# Mutating an antibody against mycoredoxin

The target was mycoredoxin, a small thiol redox protein from Actinomycetota. The antibody's site on it spanned a largely hydrophobic strand and a neighbouring helix, with acidic residues around the edges.

Target sequence: MADAPPVTVYWRPGCGFCSSLFRSLERSELDFDRVDIWQDEDAAAFVRSVANGNETVPTVQVGDVALVNPTGRDVLAALAEAS

Starting antibody Fv: VH: QVQLQESGPGLVKPSETLSLTCTVSGGSISSGYHYWGWIRQPPGKGLEWIGSIYSGGRTNYNPSLKSRVTISVDTSKNQFSLKMNSMTAADTAVYYCARQLPKGSSPRIYSVDPAFLYWGQGTLVTVSS VL: QSALTQPPSVSGAPGQRVAISCTGSSANIGKYNGVHWYQQLPRTAPKLLIYGNDKRPSGVPDRFSGSQSGTSASLVITGLQPEDEADYFCQSKDYRLNAQVFGTGTKVTVL

Folding the sequences together gives this model.
Amino acid sequence: MADAPPVTVYWRPGCGFCSSLFRSLERSELDFDRVDIWQDEDAAAFVRSVANGNETVPTVQVGDVALVNPTGRDVLAALAEAS
Amino acid sequence: QVQLQESGPGLVKPSETLSLTCTVSGGSISSGYHYWGWIRQPPGKGLEWIGSIYSGGRTNYNPSLKSRVTISVDTSKNQFSLKMNSMTAADTAVYYCARQLPKGSSPRIYSVDPAFLYWGQGTLVTVSS
Amino acid sequence: QSALTQPPSVSGAPGQRVAISCTGSSANIGKYNGVHWYQQLPRTAPKLLIYGNDKRPSGVPDRFSGSQSGTSASLVITGLQPEDEADYFCQSKDYRLNAQVFGTGTKVTVL
Repeated sequence: MADAPPVTVYWRPGCGFCSSLFRSLERSELDFDRVDIWQDEDAAAFVRSVANGNETVPTVQVGDVALVNPTGRDVLAALAEAS
Repeated sequence: QVQLQESGPGLVKPSETLSLTCTVSGGSISSGYHYWGWIRQPPGKGLEWIGSIYSGGRTNYNPSLKSRVTISVDTSKNQFSLKMNSMTAADTAVYYCARQLPKGSSPRIYSVDPAFLYWGQGTLVTVSS
Repeated sequence: QSALTQPPSVSGAPGQRVAISCTGSSANIGKYNGVHWYQQLPRTAPKLLIYGNDKRPSGVPDRFSGSQSGTSASLVITGLQPEDEADYFCQSKDYRLNAQVFGTGTKVTVL
């Protein structure tokens, strides 16, 4: 249990893909944190660093990897690989 | 095991272009989703990251060097290369190539904690008239 | 900050414990990344010693350990051996610069 990596969703207000991802992850009962990149410049810079210079959202960090614009299935698969 | 070897000239004249090649053996540059990097170390001094290239050609450069650096990959030769223009005496250093830790099996999965696991032996480049 | 700050040198006798600090900022230590440590023996390439703050690659002895707190990281060597005499560098990604940043380096001397 302590070995499961944290899951963080980087998002912004008005992001339709982000809303869809949130619903998908909530249906899977996954615990995750949300970070609004419009209120956190370091988070925005992090997203740019993994999304080829763009502030592409949603971006999901699963432990030591990041997924750019993933589906809920992609996130669950990445979490299973990290475990 | 993956091994990296730098090759290129040991002496470059001021204002000329440095061209180095890193040859990868024991693994394929195109397998996995790794970053391949160049790092340099002036004699008796610390390490400076020059830039990295992702296997698909995406590059990321040290902002202080970006205007004069180009990194490229040749998957058919299993090599990646560094070109650095307008060399000066301050660019005299040992130049290393390296591979970052492997992450993921998909083009949408990126390492957030890049570290350099495999290093070449380094090649000294002296900039002198 | 374009470099992570390390003490220039530390020393210890064989069998002793030494610690090397690595100090950065919120852009490069403590939030979105791990700190990595490299050992560089004389006239050799750096060797990855610790990654992701506290993980050891295969073949690195468990007398090397790492930790991170706030915007700082630490490498600890216990049971200091003569072969540990080397330069040690920390490294992380600076997310504001989108750049890999190395520490200033620490020479470990075994007395």

Residues are numbered sequentially along each chain, without an antibody numbering scheme. All structures and effects on binding were computed from predicted interfaces, and none was measured.

In the starting design, the first parent, heavy-chain CDR-H3 ran alongside target Asp64 to Val68, forming backbone hydrogen bonds. Light-chain CDR-L1 and CDR-L3 covered the helix around target Phe46.

## Round 1: heavy-chain K103T + light-chain K31R

Heavy-chain Lys103 grazed target Val65, and light-chain Lys31 grazed target Asp40. Mutating both was predicted to leave binding about the same, so the parent stayed. Light-chain Arg31 formed a salt bridge with target Asp40, but heavy-chain Asp113 drew near the like charge of target Asp64, possibly offsetting it.

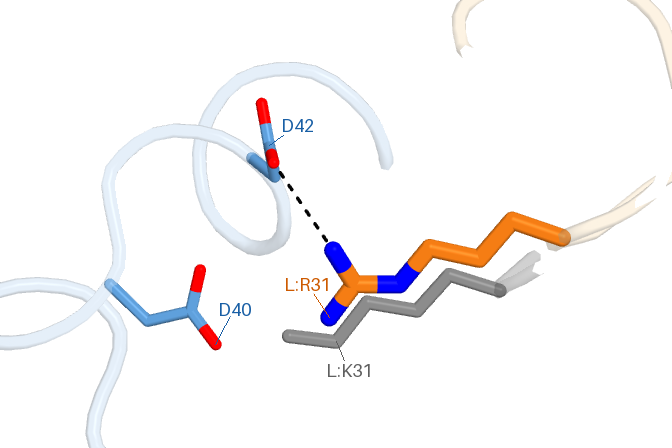
Light-chain K31R beside target Asp40 and Asp42, with the old side chain gray, the new one orange and target residues blue. Throughout, dashed lines are the polar contacts of just the one model drawn; a bond that most other predictions lack is treated as absent in the text.

## Round 2: light-chain G34P

Light-chain Gly34, in CDR-L1, had no consistent target contact. Proline there was predicted to diminish binding and was dropped. The variant could not be placed reliably on the target. Proline restricts the backbone far more than glycine, so it may have distorted the loop carrying light-chain Tyr32.

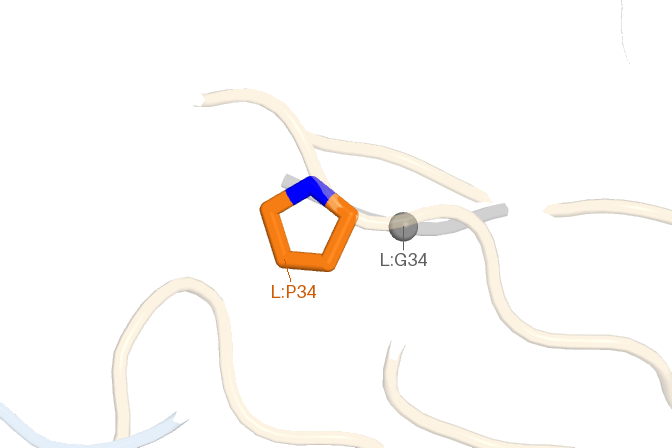
Light-chain G34P, with no target residue close enough to draw.

## Round 3: heavy-chain I109S + light-chain S26E

Heavy-chain Ile109 lay against target Val65 and Leu67, while light-chain Ser26 made no lasting contact. The variant was predicted to bind more weakly and was discarded. Its position on the target was uncertain. Small, polar serine probably covered the hydrophobic strand poorly, although the added glutamate may also have mattered.

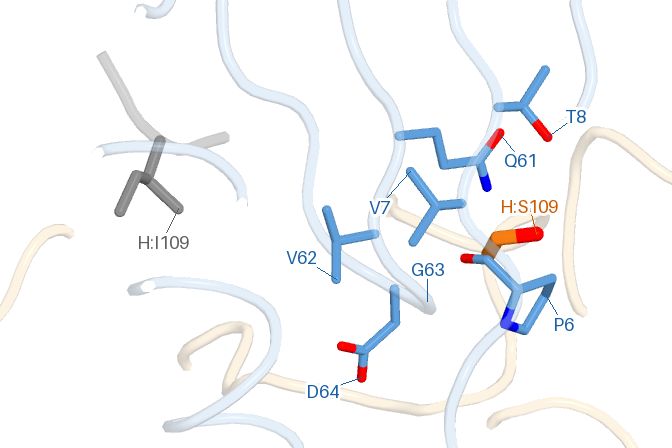
Heavy-chain I109S, overlaid on the parent's pose, with target residues including Gln61, Val62 and Asp64.

## Round 4: light-chain Y95L

In CDR-L3, light-chain Tyr95 rested on Ala45 and Phe46 of the target helix. Leucine was predicted to boost binding, and this design became the parent.

Leucine touched the same residues, and light-chain Tyr32 gained contact with target Asp40. Hydrogen bonds from heavy-chain Arg108 and light-chain Lys93 to the backbone of target Val68 and Ser49, respectively, disappeared. The contacts alone did not explain the gain, but a smaller aliphatic side chain may have fitted the helix better.

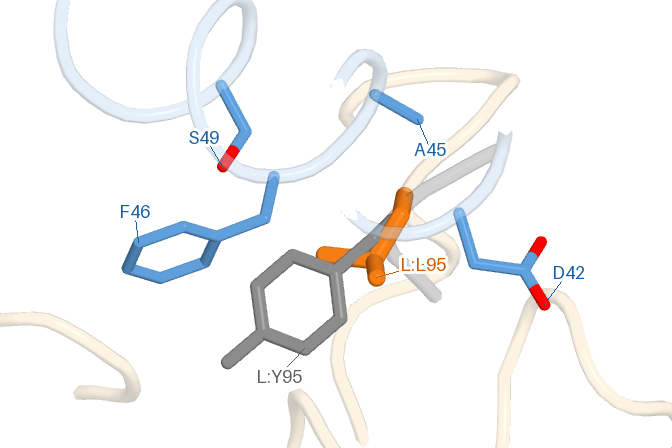
Light-chain Y95L beside target Asp42, Ala45, Phe46 and Ser49.

## Round 5: heavy-chain R108L + light-chain L95Y

Heavy-chain Arg108 formed a salt bridge with target Asp74, and light-chain Leu95 touched target Ala45 and Phe46. Together the mutations were predicted to diminish binding, and the parent was retained. No dependable pose emerged. Undoing round 4 plausibly contributed, leaving the effect of heavy-chain R108L unclear.

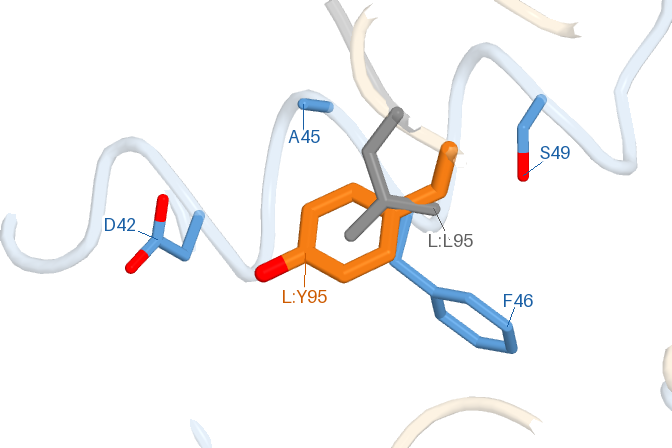
Light-chain L95Y near target Ala45 and Phe46.

## Round 6: heavy-chain Y110W + light-chain S26D

Heavy-chain Tyr110 paired its backbone with target Ala66 and leaned on target Val68; light-chain Ser26 just brushed target Asp42. Predicted to bind much more weakly, the variant was set aside. Its placement was unresolved. Tryptophan may have crowded the strand, or the new aspartate may have repelled target Asp42.

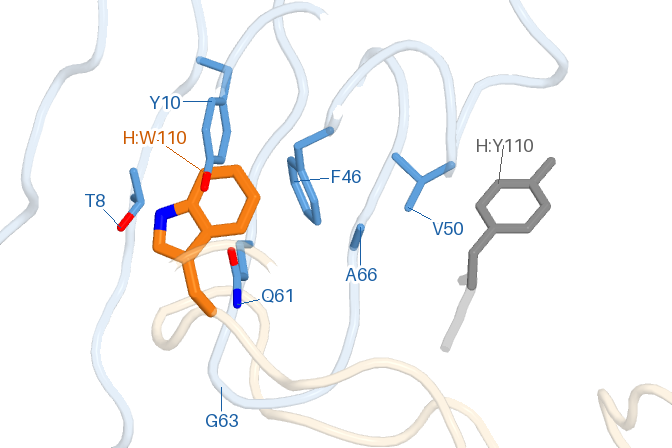
Heavy-chain Y110W, overlaid on the parent's pose, with target residues including Phe46, Val50 and Ala66.

## Round 7: light-chain K93D + L95W

Light-chain Lys93 hydrogen-bonded to target Ser49, and light-chain Leu95 sat on target Ala45 and Phe46. The pair was predicted to diminish binding sharply and was not kept. The complex could not be modelled with confidence. A bulky ring against the helix and a charge reversal near an acidic surface were both plausible causes.

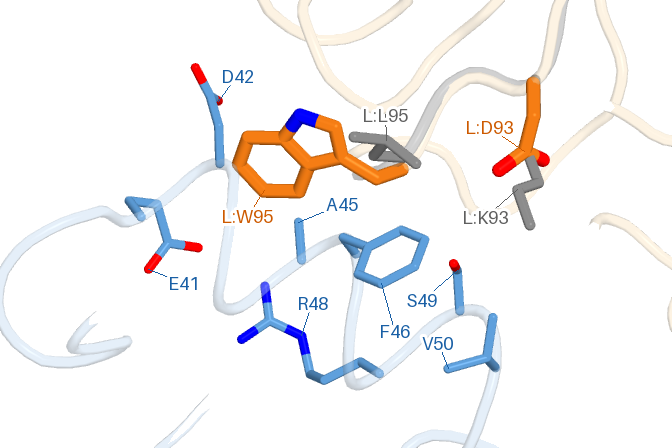
Light-chain K93D + L95W, overlaid on the parent's pose, near target Asp42, Ala45, Phe46 and Ser49.

## Round 8: heavy-chain Q100D + light-chain Q100L

Neither heavy-chain Gln100 in CDR-H3 nor light-chain Gln100 in CDR-L3 consistently touched the target. The variant was predicted to bind more tightly and became the parent. The new residues made no regular contact either, so the contacts offered no explanation. An indirect effect on loop shape was possible.

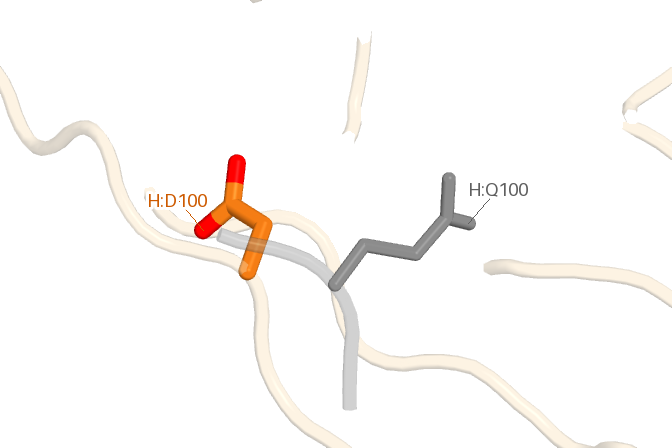
Heavy-chain Q100D, with no target residue near enough to draw.

## Round 9: heavy-chain I109W + light-chain L95S

Heavy-chain Ile109 covered target Val65 and Leu67, and light-chain Leu95 covered target Ala45 and Phe46. These mutations were predicted to diminish binding greatly, so the parent stood. Without a trustworthy pose, the cause remained open: tryptophan may have been too large for the strand, or serine too small and polar for the helix.

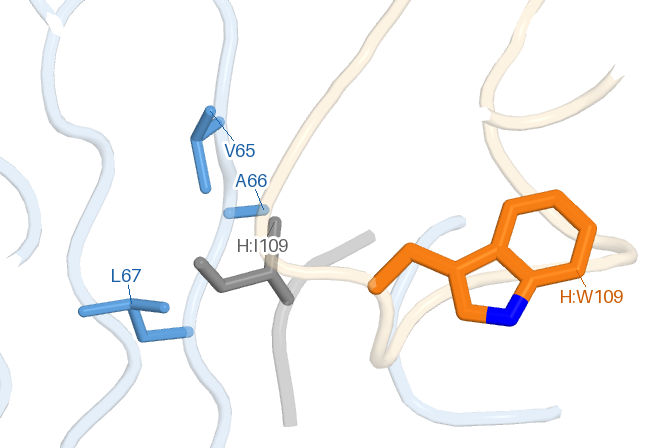
Heavy-chain I109W beside target Val65, Ala66 and Leu67.

## Round 10: heavy-chain P102N + R108L

Heavy-chain Pro102 had no stable target contact, while heavy-chain Arg108 held its salt bridge to target Asp74. The combination was predicted to boost binding and was carried forward.

Heavy-chain Asn102 now reached target Asp64 and Val65, and heavy-chain Leu108 lay against target Asp74. The salt bridge was evidently dispensable in this setting. Because R108L had also appeared in round 5, the accompanying mutations probably mattered; here, replacing proline may have let the loop approach the strand.

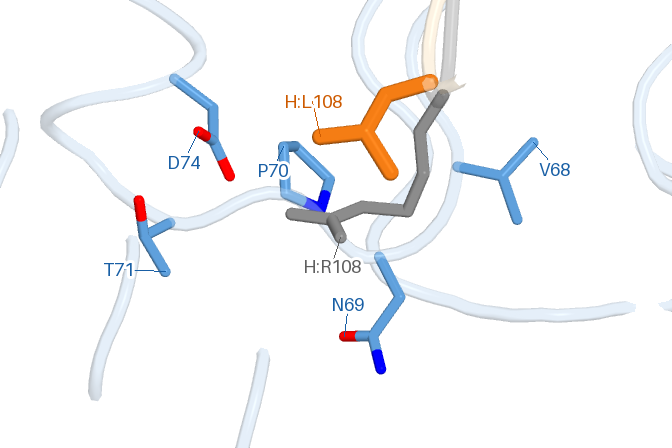
Heavy-chain R108L near target Val68, Pro70 and Asp74.

## Round 11: heavy-chain L108I + Y110F

Heavy-chain Leu108 touched target Asp74, and heavy-chain Tyr110 engaged target Ala66 and Val68. With both mutated, the antibody was predicted to bind more tightly, making it the new parent.

Heavy-chain Ile108 added contact with target Pro70 and restored the backbone hydrogen bond to target Val68. Heavy-chain Phe110 kept tyrosine's contacts without the hydroxyl. Beta-branched isoleucine favors an extended backbone and may have steadied the strand pairing, though neither mutation was tested alone.

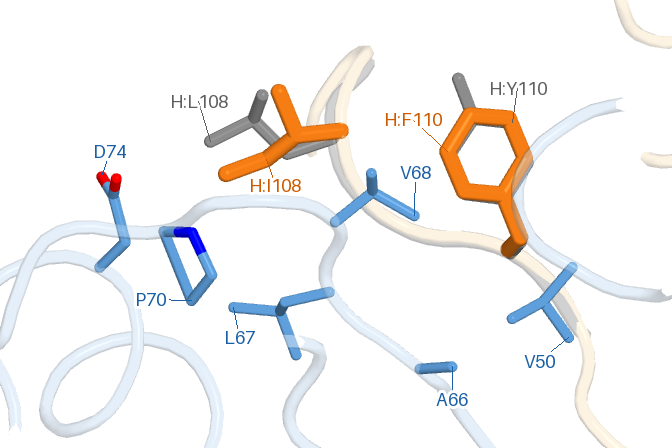
Heavy-chain L108I + Y110F beside target Ala66, Val68, Pro70 and Asp74.

## Round 12: heavy-chain R58G + F110E

Heavy-chain Arg58, in CDR-H2, hydrogen-bonded to the backbone of target Val50 and touched target Asn52. Heavy-chain Phe110 bonded to target Ala66 and rested on target Val68. The variant was predicted to bind far more weakly and was rejected.

Glycine lost the arginine's contacts. Glutamate kept the backbone bond but left target Val68, which also lost its bond to heavy-chain Ile108, and heavy-chain Asn102 parted from target Val65. A charge on this hydrophobic surface, the missing arginine, or both probably loosened the interface.

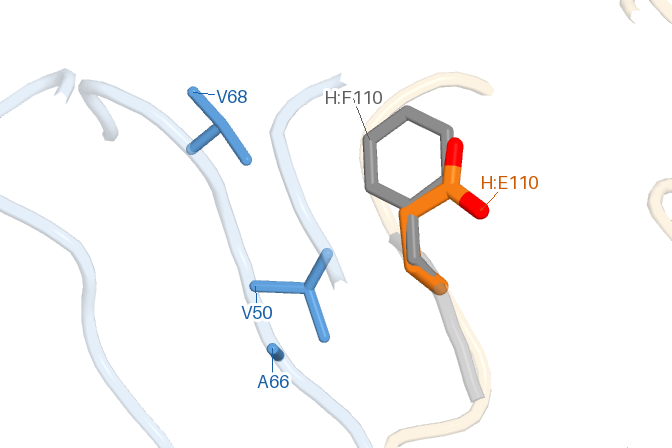
Heavy-chain F110E beside target Val50, Ala66 and Val68.

## Round 13: heavy-chain S105A + I109F

Heavy-chain Ser105 hydrogen-bonded to target Glu81, and heavy-chain Ile109 spanned target Val65 and Leu67. Changing them was predicted to diminish binding, and the parent remained. Alanine, lacking a hydroxyl, lost the hydrogen bond, while phenylalanine reached only target Val65, suggesting a poorer fit. A salt bridge between light-chain Lys55 and target Asp64 also vanished.

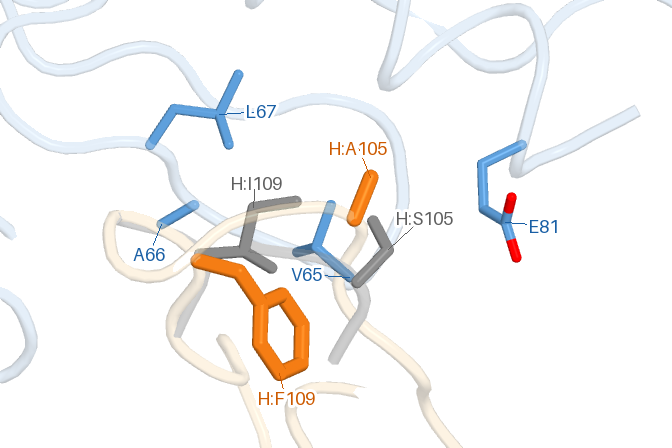
Heavy-chain S105A + I109F near target Val65, Leu67 and Glu81.

## Round 14: heavy-chain D113Y + light-chain Y32L

Heavy-chain Asp113 skimmed target Asp64. Light-chain Tyr32 nestled among target Tyr10, Asp40, Asp42, Ala43 and Phe46, hydrogen-bonding to Asp40. The mutations were predicted to diminish binding severely and were dropped.

Heavy-chain Tyr113 gained packing and a hydrogen bond with target Asp64, but heavy-chain Asn102 left target Val65. Light-chain Leu32 retained only target Asp42 and Phe46. Losing that tyrosine's ring and hydroxyl may have outweighed the new contacts.

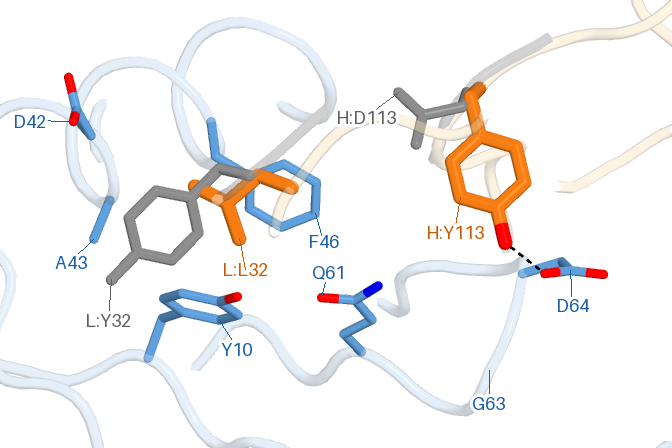
Light-chain Y32L + heavy-chain D113Y near target Tyr10, Asp42, Phe46 and Asp64.

## Round 15: heavy-chain I108R + V112I

Heavy-chain Ile108 engaged target Val68, Pro70 and Asp74. Heavy-chain Val112 sat among target Phe46, Gln61, Asp64, Val65 and Ala66, with a backbone bond to Asp64. The design was predicted to bind much more weakly and was not adopted.

Heavy-chain Arg108 regained its salt bridge but gave up target Val68 and Pro70, and light-chain Lys55 lost its bridge to target Asp64. Heavy-chain Ile112 kept valine's contacts, although its extra carbon may have strained a snug fit.

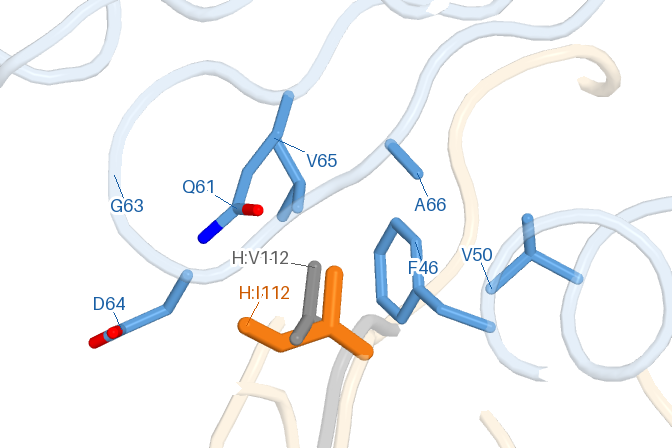
Heavy-chain V112I among target Phe46, Gln61, Asp64, Val65 and Ala66.

## Round 16: heavy-chain F110L + S111D

Heavy-chain Phe110 engaged target Ala66 and Val68, while heavy-chain Ser111 lightly touched target Val50 and Asp64. This pair was predicted to diminish binding strongly, leaving the parent in place.

Heavy-chain Leu110 kept its backbone bond but shifted from target Val68 to Val50. Heavy-chain Ile108 gained target Leu67 yet lost its backbone bond, and heavy-chain Arg58 and Asn102 lost packing. Leucine may have supported the strand pairing less well, and the new aspartate may have repelled target Asp64.

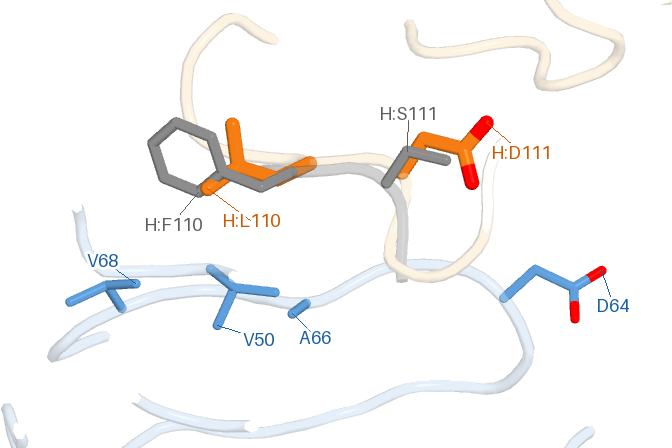
Heavy-chain F110L + S111D beside target Val50, Asp64, Ala66 and Val68.

## Round 17: heavy-chain I108R + F110I

Heavy-chain Ile108 and Phe110 both contacted target Val68, through backbone bonding and packing respectively. The variant was predicted to bind more weakly, so the parent was kept.

Heavy-chain Arg108 bridged to target Asp74 and hydrogen-bonded to the backbone of target Val68 and Asn69, while heavy-chain Ile110 shifted to target Val50. Heavy-chain Arg58 gained a hydrogen bond to target Asn52, and light-chain Lys93 lost packing against target Ser49. The added polar contacts apparently did not compensate for the lost packing.

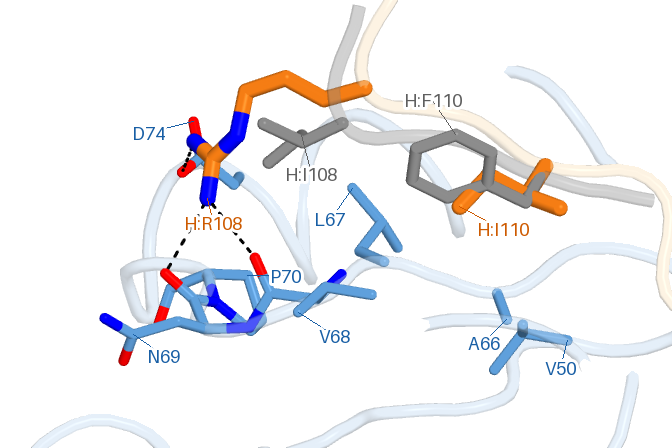
Heavy-chain I108R + F110I near target Val50, Val68, Asn69 and Asp74.

## The resulting design

The best design came from round 11 and was predicted to bind far more tightly than the start, with a confidently modelled interface. It carried heavy-chain Q100D + P102N + R108I + Y110F and light-chain Y95L + Q100L.

Final sequence: VH: QVQLQESGPGLVKPSETLSLTCTVSGGSISSGYHYWGWIRQPPGKGLEWIGSIYSGGRTNYNPSLKSRVTISVDTSKNQFSLKMNSMTAADTAVYYCARDLNKGSSPIIFSVDPAFLYWGQGTLVTVSS VL: QSALTQPPSVSGAPGQRVAISCTGSSANIGKYNGVHWYQQLPRTAPKLLIYGNDKRPSGVPDRFSGSQSGTSASLVITGLQPEDEADYFCQSKDLRLNALVFGTGTKVTVL

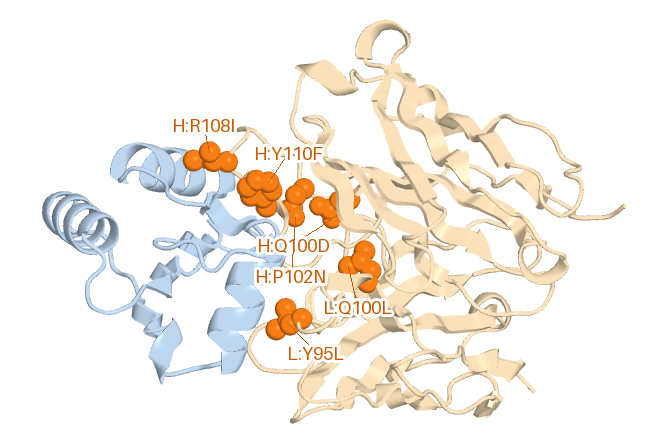
The final complex, with the target pale blue, the antibody pale orange and side chains differing from the start as orange spheres.

## What the predictions favored

Along the target strand, the predictions favored backbone pairing with CDR-H3, supported by hydrophobic side chains of particular shapes. Heavy-chain Ile108 met target Pro70, heavy-chain Ile109 covered target Val65 and Leu67, heavy-chain Phe110 lay on target Val68, and compact heavy-chain Val112 fitted beside target Phe46. On the helix, they favored aromatic light-chain Tyr32 and medium-sized, aliphatic light-chain Leu95.

Polar residues completed the edges: heavy-chain Arg58, Asn102 and Ser105 hydrogen-bonded to target Val50, Asp64 and Glu81, respectively, while light-chain Lys55 and Lys93 met target Asp64 and Ser49.

The predictions disfavored proline at light-chain 34 and, relative to leucine, tyrosine at light-chain 95. Other cautions came from paired mutations and were less certain: avoid tryptophan at the hydrophobic contacts, small polar or charged replacements for them, loss of the ring at heavy-chain 110 or light-chain 32, and new negative charges beside target Asp42 or Asp64.